The starting design was a nanobody (VHH) of 123 residues, posed against a prolyl hydroxylase family protein from Sphingomonadales; the target sequence used may be only one domain of that protein.

Target sequence: MVAAVDSRIAELLGLPLNLSEPLQGQRYAPGQEFKPHTDTFEPGGAAYFEHCAEAGQRTWTAMIYLNRPEDGGATRFKLIGKTVQPETGKLLAWNNLLPNGSPNPATLHQGMKVRRGTKYILTKWFRERSAG

Starting nanobody sequence: QVQLVESGGGLVQAGGSLRLSCTASGRTSGIHIMAWFRQAPGKERDRVSAIGRRSGITWYHDSVKGRFTISRDNAKNTVYLQMNSLKPEDTAVYYCAAREPNYASNNPEYKYWGQGTQVTVSS

Residues are numbered sequentially along each chain, not by an antibody scheme. Both the complexes and the verdicts on binding came from computation, with predicted structures scored at their interfaces; nothing here was measured.

In the starting model, the nanobody sat over a target helix carrying F49, E50 and H51 and the loop just after it, A53 to A55. CDR2 did much of the work. Binder residues A50, I57 and W59 packed against target F49, while S55 hydrogen-bonded to E54 and to the backbone of A53. The backbones of binder R53 and R54 also hydrogen-bonded to E54. From CDR1, H32 packed on E54 and I33 on F49 and E50. Target E50 faced two arginines, R47 from the framework and R99 from CDR3, each forming a salt bridge. Farther along CDR3, binder Y103 packed on target E21 and P22, in a separate loop.

The first variant, I33->V/R99->G, was predicted to bind the target far worse, so the parent sequence stayed as it was. In the parent, I33 of CDR1 packed on target F49 and E50, and R99 of CDR3 made a salt bridge with E50 as well as a side-chain hydrogen bond to its backbone. Neither replacement could be placed with confidence. Glycine has no side chain with which to answer the charge on E50, a likely contributor, though the pair does not separate that loss from the trimming of I33.

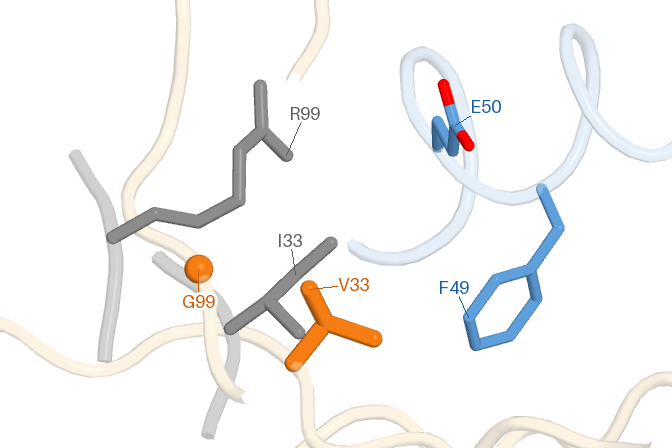
Close-up of I33->V and R99->G, with the old side chains in gray, the new ones in orange and target residues F49 and E50 in blue. Dashes in these pictures mark polar contacts in a single prediction; the discussion ignores those that don't recur across predictions.

Judged against the parent sequence, S55->R/I57->P conferred diminished predicted binding, and the parent was kept. Both positions are in CDR2. S55 had hydrogen-bonded to target E54 and to the backbone of A53, and I57 had packed on F49 and A53. The model offered no dependable position for either new residue. Arginine is much bulkier than serine, which may have disturbed a close polar fit even with acidic E54 nearby; the proline could equally have done the harm.

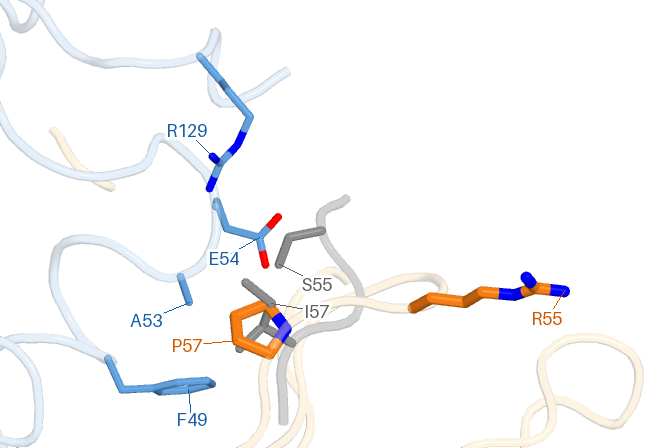
Close-up of S55->R and I57->P beside target residues F49, A53, E54 and R129.

The next change was R53->L/P101->L, and the verdict was strongly stabilizing for predicted binding. This double variant became the parent sequence. L53, in CDR2, kept the hydrogen bond that R53 had made to target E54, because that bond came from the backbone and not the side chain. In CDR3, P101 had made no steady contact, whereas L101 packed on target E54 and A131. Binder H32 and R54 also gained hydrogen bonds, to E54 and to the backbone of A131, and Y103 packed on R127. Against that, S55 lost its packing on E54 and R99 its hydrogen bond to E50. The new greasy contact at L101 probably helped, but the two leucines were never tested apart.

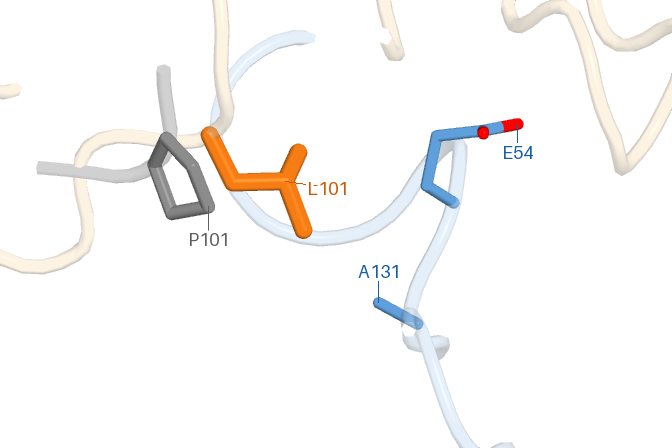
Close-up of P101->L with target residues E54 and A131.

Evaluated on that new parent was S55->D/L101->V, a binder predicted to bind much more weakly; the parent stood. S55 still hydrogen-bonded to target E54 and the backbone of A53, and L101 packed on E54 and A131. Neither substitute had a trustworthy modelled position. Aspartate would bring a negative charge towards the negative charge of E54, so repulsion is a reasonable inference, while valine offers less hydrophobic surface than leucine. Their shares of the loss cannot be told apart.

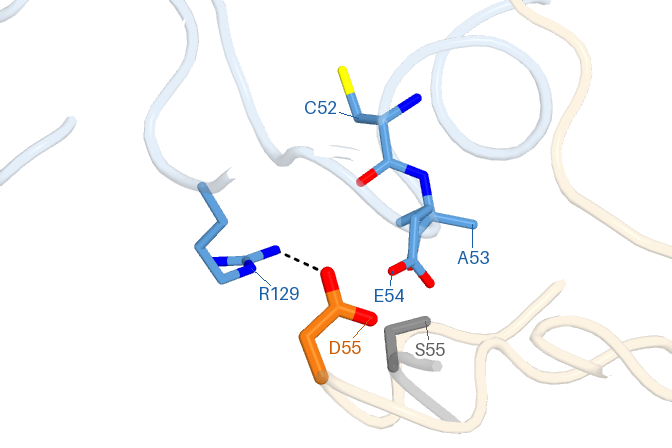
Close-up of S55->D near target residues C52, A53, E54 and R129.

The I33->V/L53->R variant was predicted to bind the target far worse, and the parent sequence was unchanged. The second edit restored the arginine of the starting design. Locally, little seemed to move: V33 still packed on target F49, and the backbone of R53 still hydrogen-bonded to E54. The visible losses were in CDR3, where S105 gave up a backbone hydrogen bond to H51 and N106 its packing on A47. The contacts at the edited residues therefore do not explain the size of the drop.

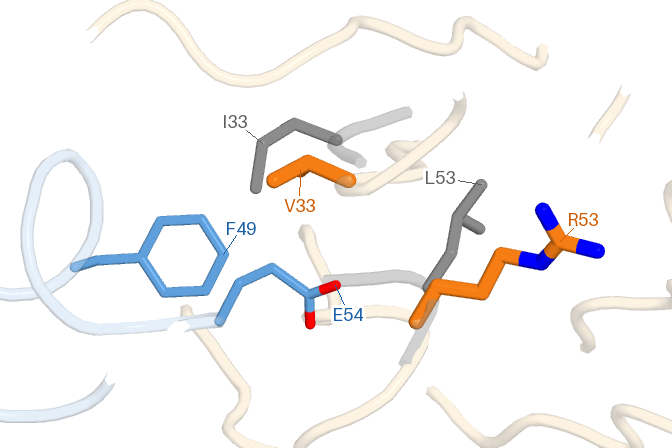
Close-up of I33->V and L53->R with target residues F49 and E54.

Judged against the parent sequence, N107->S/P108->T conferred improved predicted binding, and it became the new parent. Both edits fell in CDR3. N107 had made no steady contact, and S107 only grazed target H51. P108 had packed on E50 alone, while T108 reached A47, E50 and H51. Nearby, I33 and R99 now packed on E50, and the backbone of Y103 hydrogen-bonded to Q24. Some contacts went the other way: H32 lost its bond to A131, L101 its packing on A131, and S105 its bond to H51. Threonine's broader contact with the helix is the likelier source of the gain, though serine came with it.

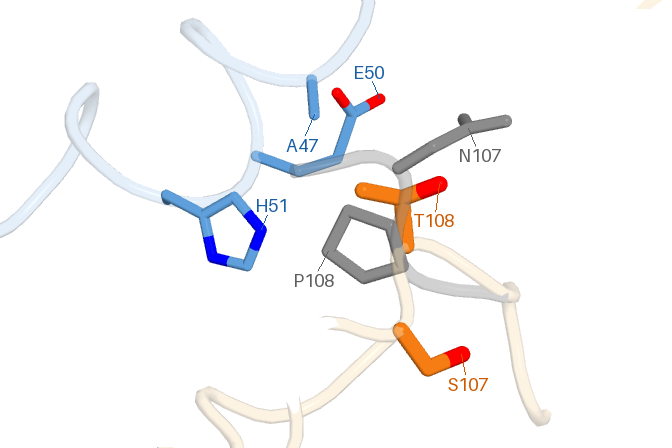
Close-up of N107->S and P108->T with target residues A47, E50 and H51, the old binder laid onto the new pose.

The next change was I33->S/T108->H, and the verdict was strongly destabilizing for predicted binding. The parent sequence remained. I33 packed on target F49 and E50, and T108 on A47, E50 and H51; neither new side chain settled into a believable pose. Serine is small and polar, a poor stand-in for isoleucine against the aromatic ring of F49. The histidine may have added to the damage.

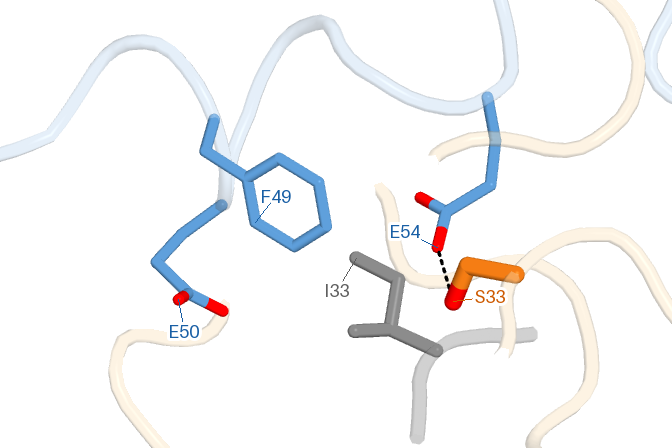
Close-up of I33->S with target residues F49, E50 and E54.

Evaluated next was A50->L/Y110->H, a binder predicted to bind much more weakly than the parent sequence, which was retained. A50 in CDR2 packed on target F49, and Y110 in CDR3 both packed on E50 and hydrogen-bonded to it. The positions of L50 and H110 were too uncertain to interpret. Leucine is considerably larger than alanine and may not have fitted where A50 did, but the exchange of tyrosine for histidine is also a candidate.

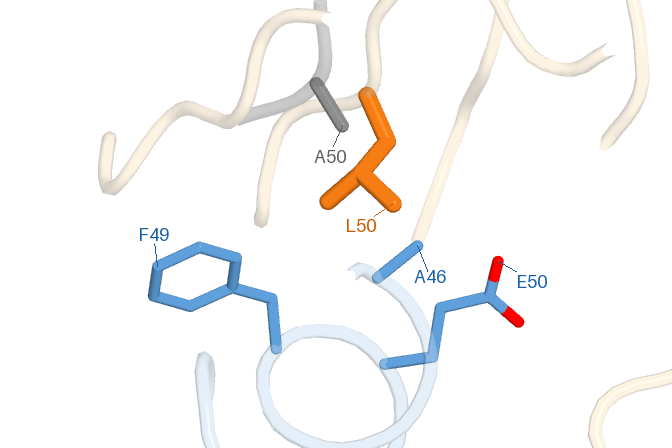
Close-up of A50->L with target residues A46, F49 and E50.

The R99->N/Y103->F variant was predicted to bind the target far worse, so it was set aside. Both edits were in CDR3. R99 packed on target E50 and hydrogen-bonded to its backbone; Y103 packed on E21 and P22, with its own backbone bonded to Q24. Neither replacement had a reliable pose. Asparagine is shorter than arginine and lacks its positive charge, which suits acidic E50 less well. Phenylalanine keeps the ring of tyrosine but loses the hydroxyl, and its effect alone is unknown.

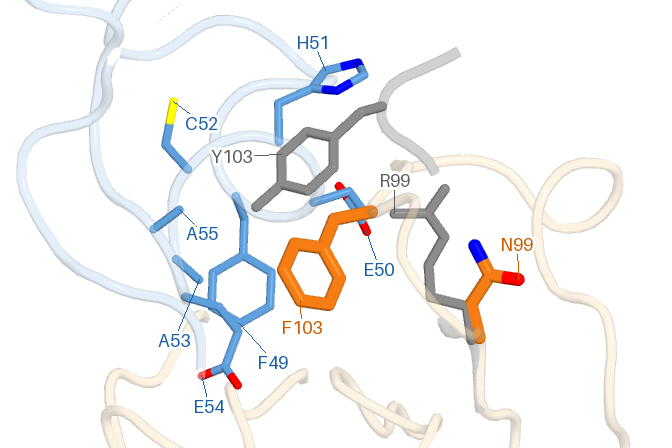
Close-up of R99->N and Y103->F with target residues F49 to A55, the variant laid onto the earlier design's pose.

Judged against the parent sequence, A50->V/Y110->I conferred greatly diminished predicted binding, leaving the parent in place. A50 had packed on target F49, and Y110 had packed on and hydrogen-bonded to E50. The model was not confident of where V50 or I110 would lie. Isoleucine has no polar group to replace the tyrosine hydroxyl, so the hydrogen bond to E50 could not be kept. Valine's extra bulk at position 50 may also have counted.

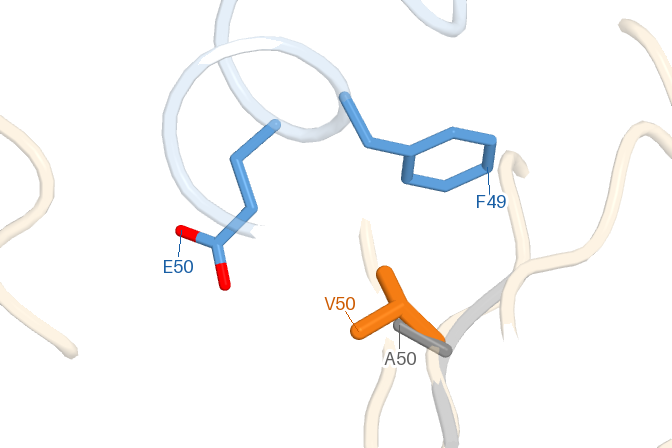
Close-up of A50->V with target residues F49 and E50.

The next change was W59->M/Y110->R, and the verdict was strongly destabilizing for predicted binding. The parent sequence held. In CDR2, M59 still packed on target F49, as W59 had. In CDR3, R110 made no steady contact, so Y110's packing and hydrogen bond to E50 were gone, and neighboring T108 no longer packed on E50 either. Arginine's charge might have been expected to suit E50, but in the model it did not replace the tyrosine. The loss at 110 is the clearer change, although methionine also gave up tryptophan's large aromatic surface.

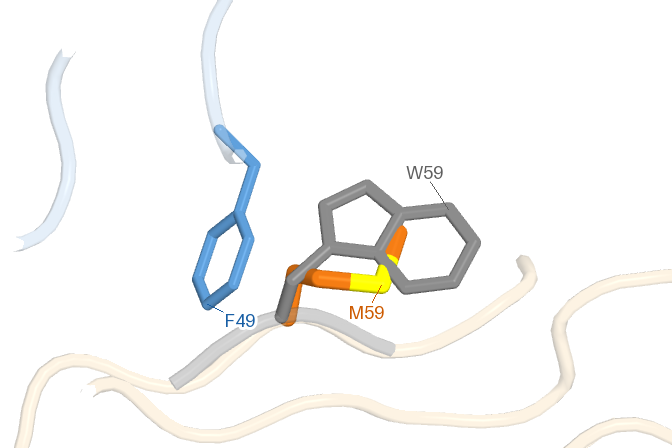
Close-up of W59->M with target residue F49.

Evaluated next was R99->K/Y103->R, a binder predicted to bind much more weakly than the parent sequence, which was kept. K99 retained the positive charge but only brushed target E50, where R99 had packed and hydrogen-bonded to the backbone. R103 still packed on E21 and gained a side-chain hydrogen bond to the backbone of S20, yet lost P22 and the backbone bond to Q24. Charge alone, it seems, did not make lysine equivalent to arginine at 99, though the change at 103 clouds that reading.

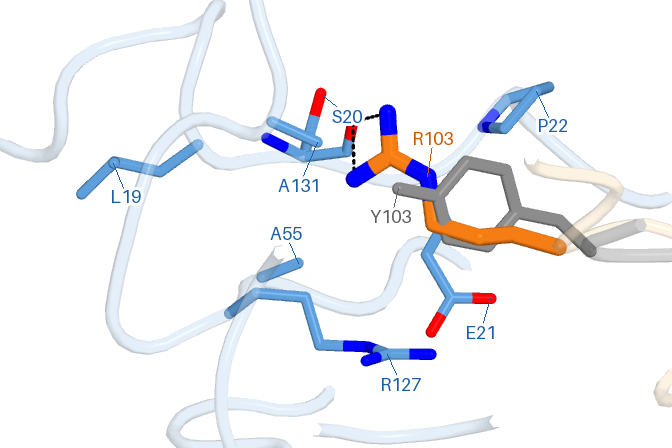
Close-up of Y103->R with target residues L19, S20, E21, P22, A55, R127 and A131.

The S105->G/T108->Y variant was predicted to bind the target worse, and the parent sequence was not replaced. S105 had only lightly touched target H51, and G105 made no steady contact. Y108 packed on E50 but dropped T108's contacts with A47 and H51, while I33 and R99 stopped packing on E50. Tyrosine is much larger than threonine and may have fitted the helix less neatly, although added flexibility from the glycine cannot be excluded.

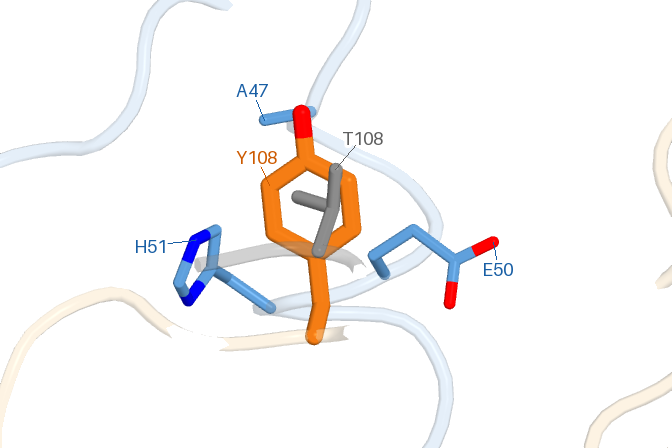
Close-up of T108->Y with target residues A47, E50 and H51.

Judged against the parent sequence, N102->S/T108->V conferred diminished predicted binding, and the parent carried on. Residue 102 made no steady contact before or after the edit. V108 held on to target E50 but not A47 or H51, and R99 and Y110 also lost their packing on E50. Valine is close to threonine in size but lacks its hydroxyl, so polarity may matter at 108. The serine at 102 leaves some doubt.

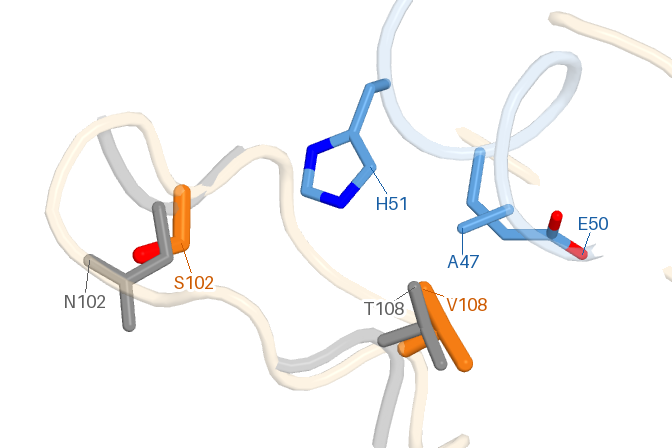
Close-up of N102->S and T108->V with target residues A47, E50 and H51.

The next change was I33->S/S55->I, and the verdict was strongly destabilizing for predicted binding. The parent sequence was retained. I33 had packed on target F49 and E50, and S55 had hydrogen-bonded to E54 and the backbone of A53. Neither substitute was placed with confidence. The pair put a polar residue where a greasy one had been and a greasy residue where a polar one had been, so either mismatch, or both, could lie behind the drop.

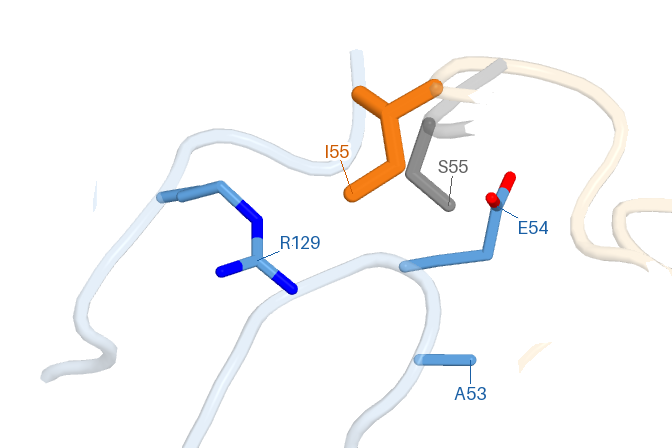
Close-up of S55->I with target residues A53, E54 and R129, the variant laid onto the earlier design's pose.

Evaluated next was T58->Q/Y103->K, a binder predicted to bind much more weakly than the parent sequence, which again stayed. Q58, in CDR2, made the same slight contact with target F49 as T58 had. K103 kept its packing on E21 and hydrogen-bonded to the backbone of S20, but P22 was lost, and the backbone bond to Q24 passed to neighboring A104. With so little altered at 58, losing the tyrosine's aromatic ring is the likelier cause.

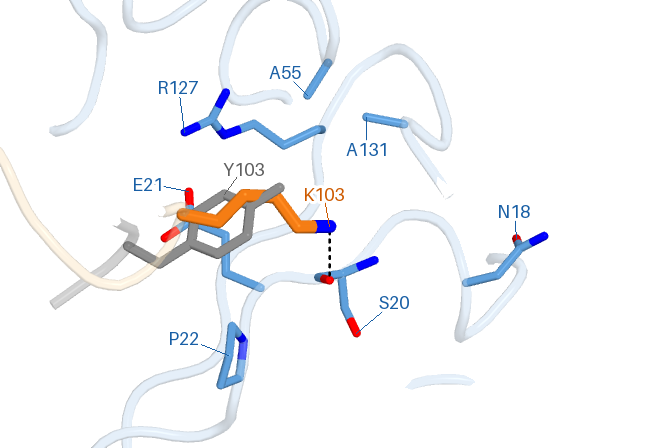
Close-up of Y103->K with target residues N18, S20, E21, P22, A55, R127 and A131.

The G52->M/T108->N variant was predicted to bind the target far worse, so the parent sequence did not change. G52, in CDR2, lay lightly against target F49 and E54, and T108 packed on A47, E50 and H51. No firm pose emerged for M52 or N108. Methionine adds a long side chain where glycine had none, and crowding is a plausible reason, though asparagine at 108 may have contributed.

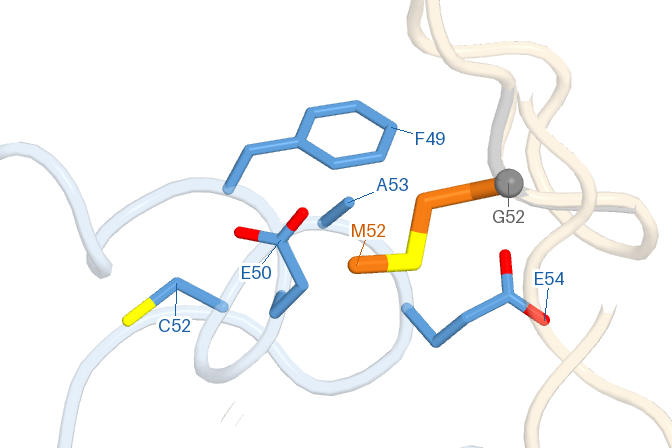
Close-up of G52->M with target residues F49, E50, C52, A53 and E54, the variant laid onto the earlier design's pose.

Judged against the parent sequence, A50->I/T108->L conferred greatly diminished predicted binding, and the parent was kept. L108 still packed on target A47, E50 and H51, just as T108 had. I50, however, packed on A46 and E50 instead of F49. I33 lost its contacts with F49 and E50, R99 lost its packing on E50, and W59 picked up G45. The bulkier residue at 50 probably displaced its neighbors, since the contacts at 108 were preserved.

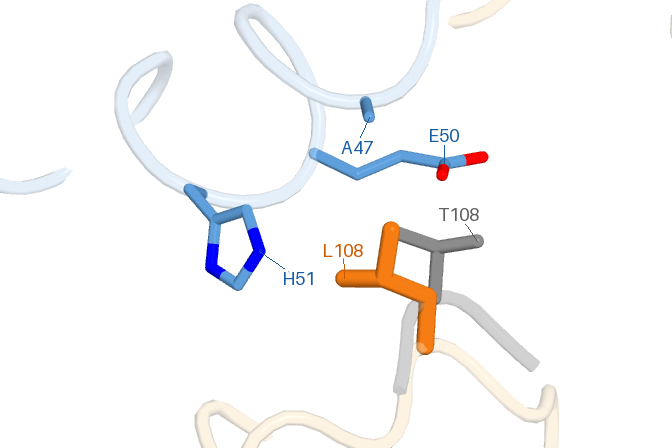
Close-up of T108->L with target residues A47, E50 and H51.

The overall best was therefore the nanobody carrying R53->L, P101->L, N107->S and P108->T, predicted to bind far better than the starting design, with moderate confidence in its modelled interface.

Final nanobody sequence: QVQLVESGGGLVQAGGSLRLSCTASGRTSGIHIMAWFRQAPGKERDRVSAIGLRSGITWYHDSVKGRFTISRDNAKNTVYLQMNSLKPEDTAVYYCAARELNYASNSTEYKYWGQGTQVTVSS

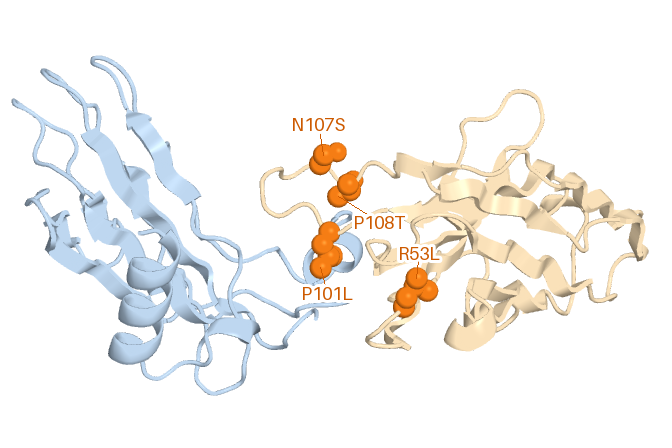
The whole final complex, with the target in pale blue, the binder in pale orange and the side chains that differ from the start shown as orange spheres.

Taken together, the predictions favor a binder that closes around F49, E50 and E54 of this target. Against F49, they favor a small residue at binder position 50, since leucine, valine and isoleucine all accompanied large losses, and isoleucine at 33, where valine and serine both did. I57 and W59 complete that hydrophobic contact, though each was tested only once and alongside another edit.

Around E50, the predictions favor arginine at 99 and tyrosine at 110. Glycine, asparagine and lysine fared badly at 99, as did histidine, isoleucine and arginine at 110, always with a second edit present. R47 also forms a salt bridge with E50, but it was never varied. By E54, a small hydroxyl side chain at 55 is favored over arginine, aspartate or isoleucine, and leucine at 101 gives useful packing. Position 53 contacts E54 through its backbone, so the advantage of leucine there is less certain.

At the outer end of CDR3, tyrosine at 103 suits E21 and P22 better than lysine or arginine appeared to; phenylalanine was not tested alone. Threonine at 108 is the best supported choice there, a modest side chain with a hydroxyl that touches A47, E50 and H51, and none of the five replacements tried came out ahead. What to avoid, on this evidence, is bulk at 50 and probably at 52, polar residues at 33, and the assumption that any positive charge near E50 will do. Because almost every edit was tested in a pair, these are preferences to check one at a time, and then at the bench.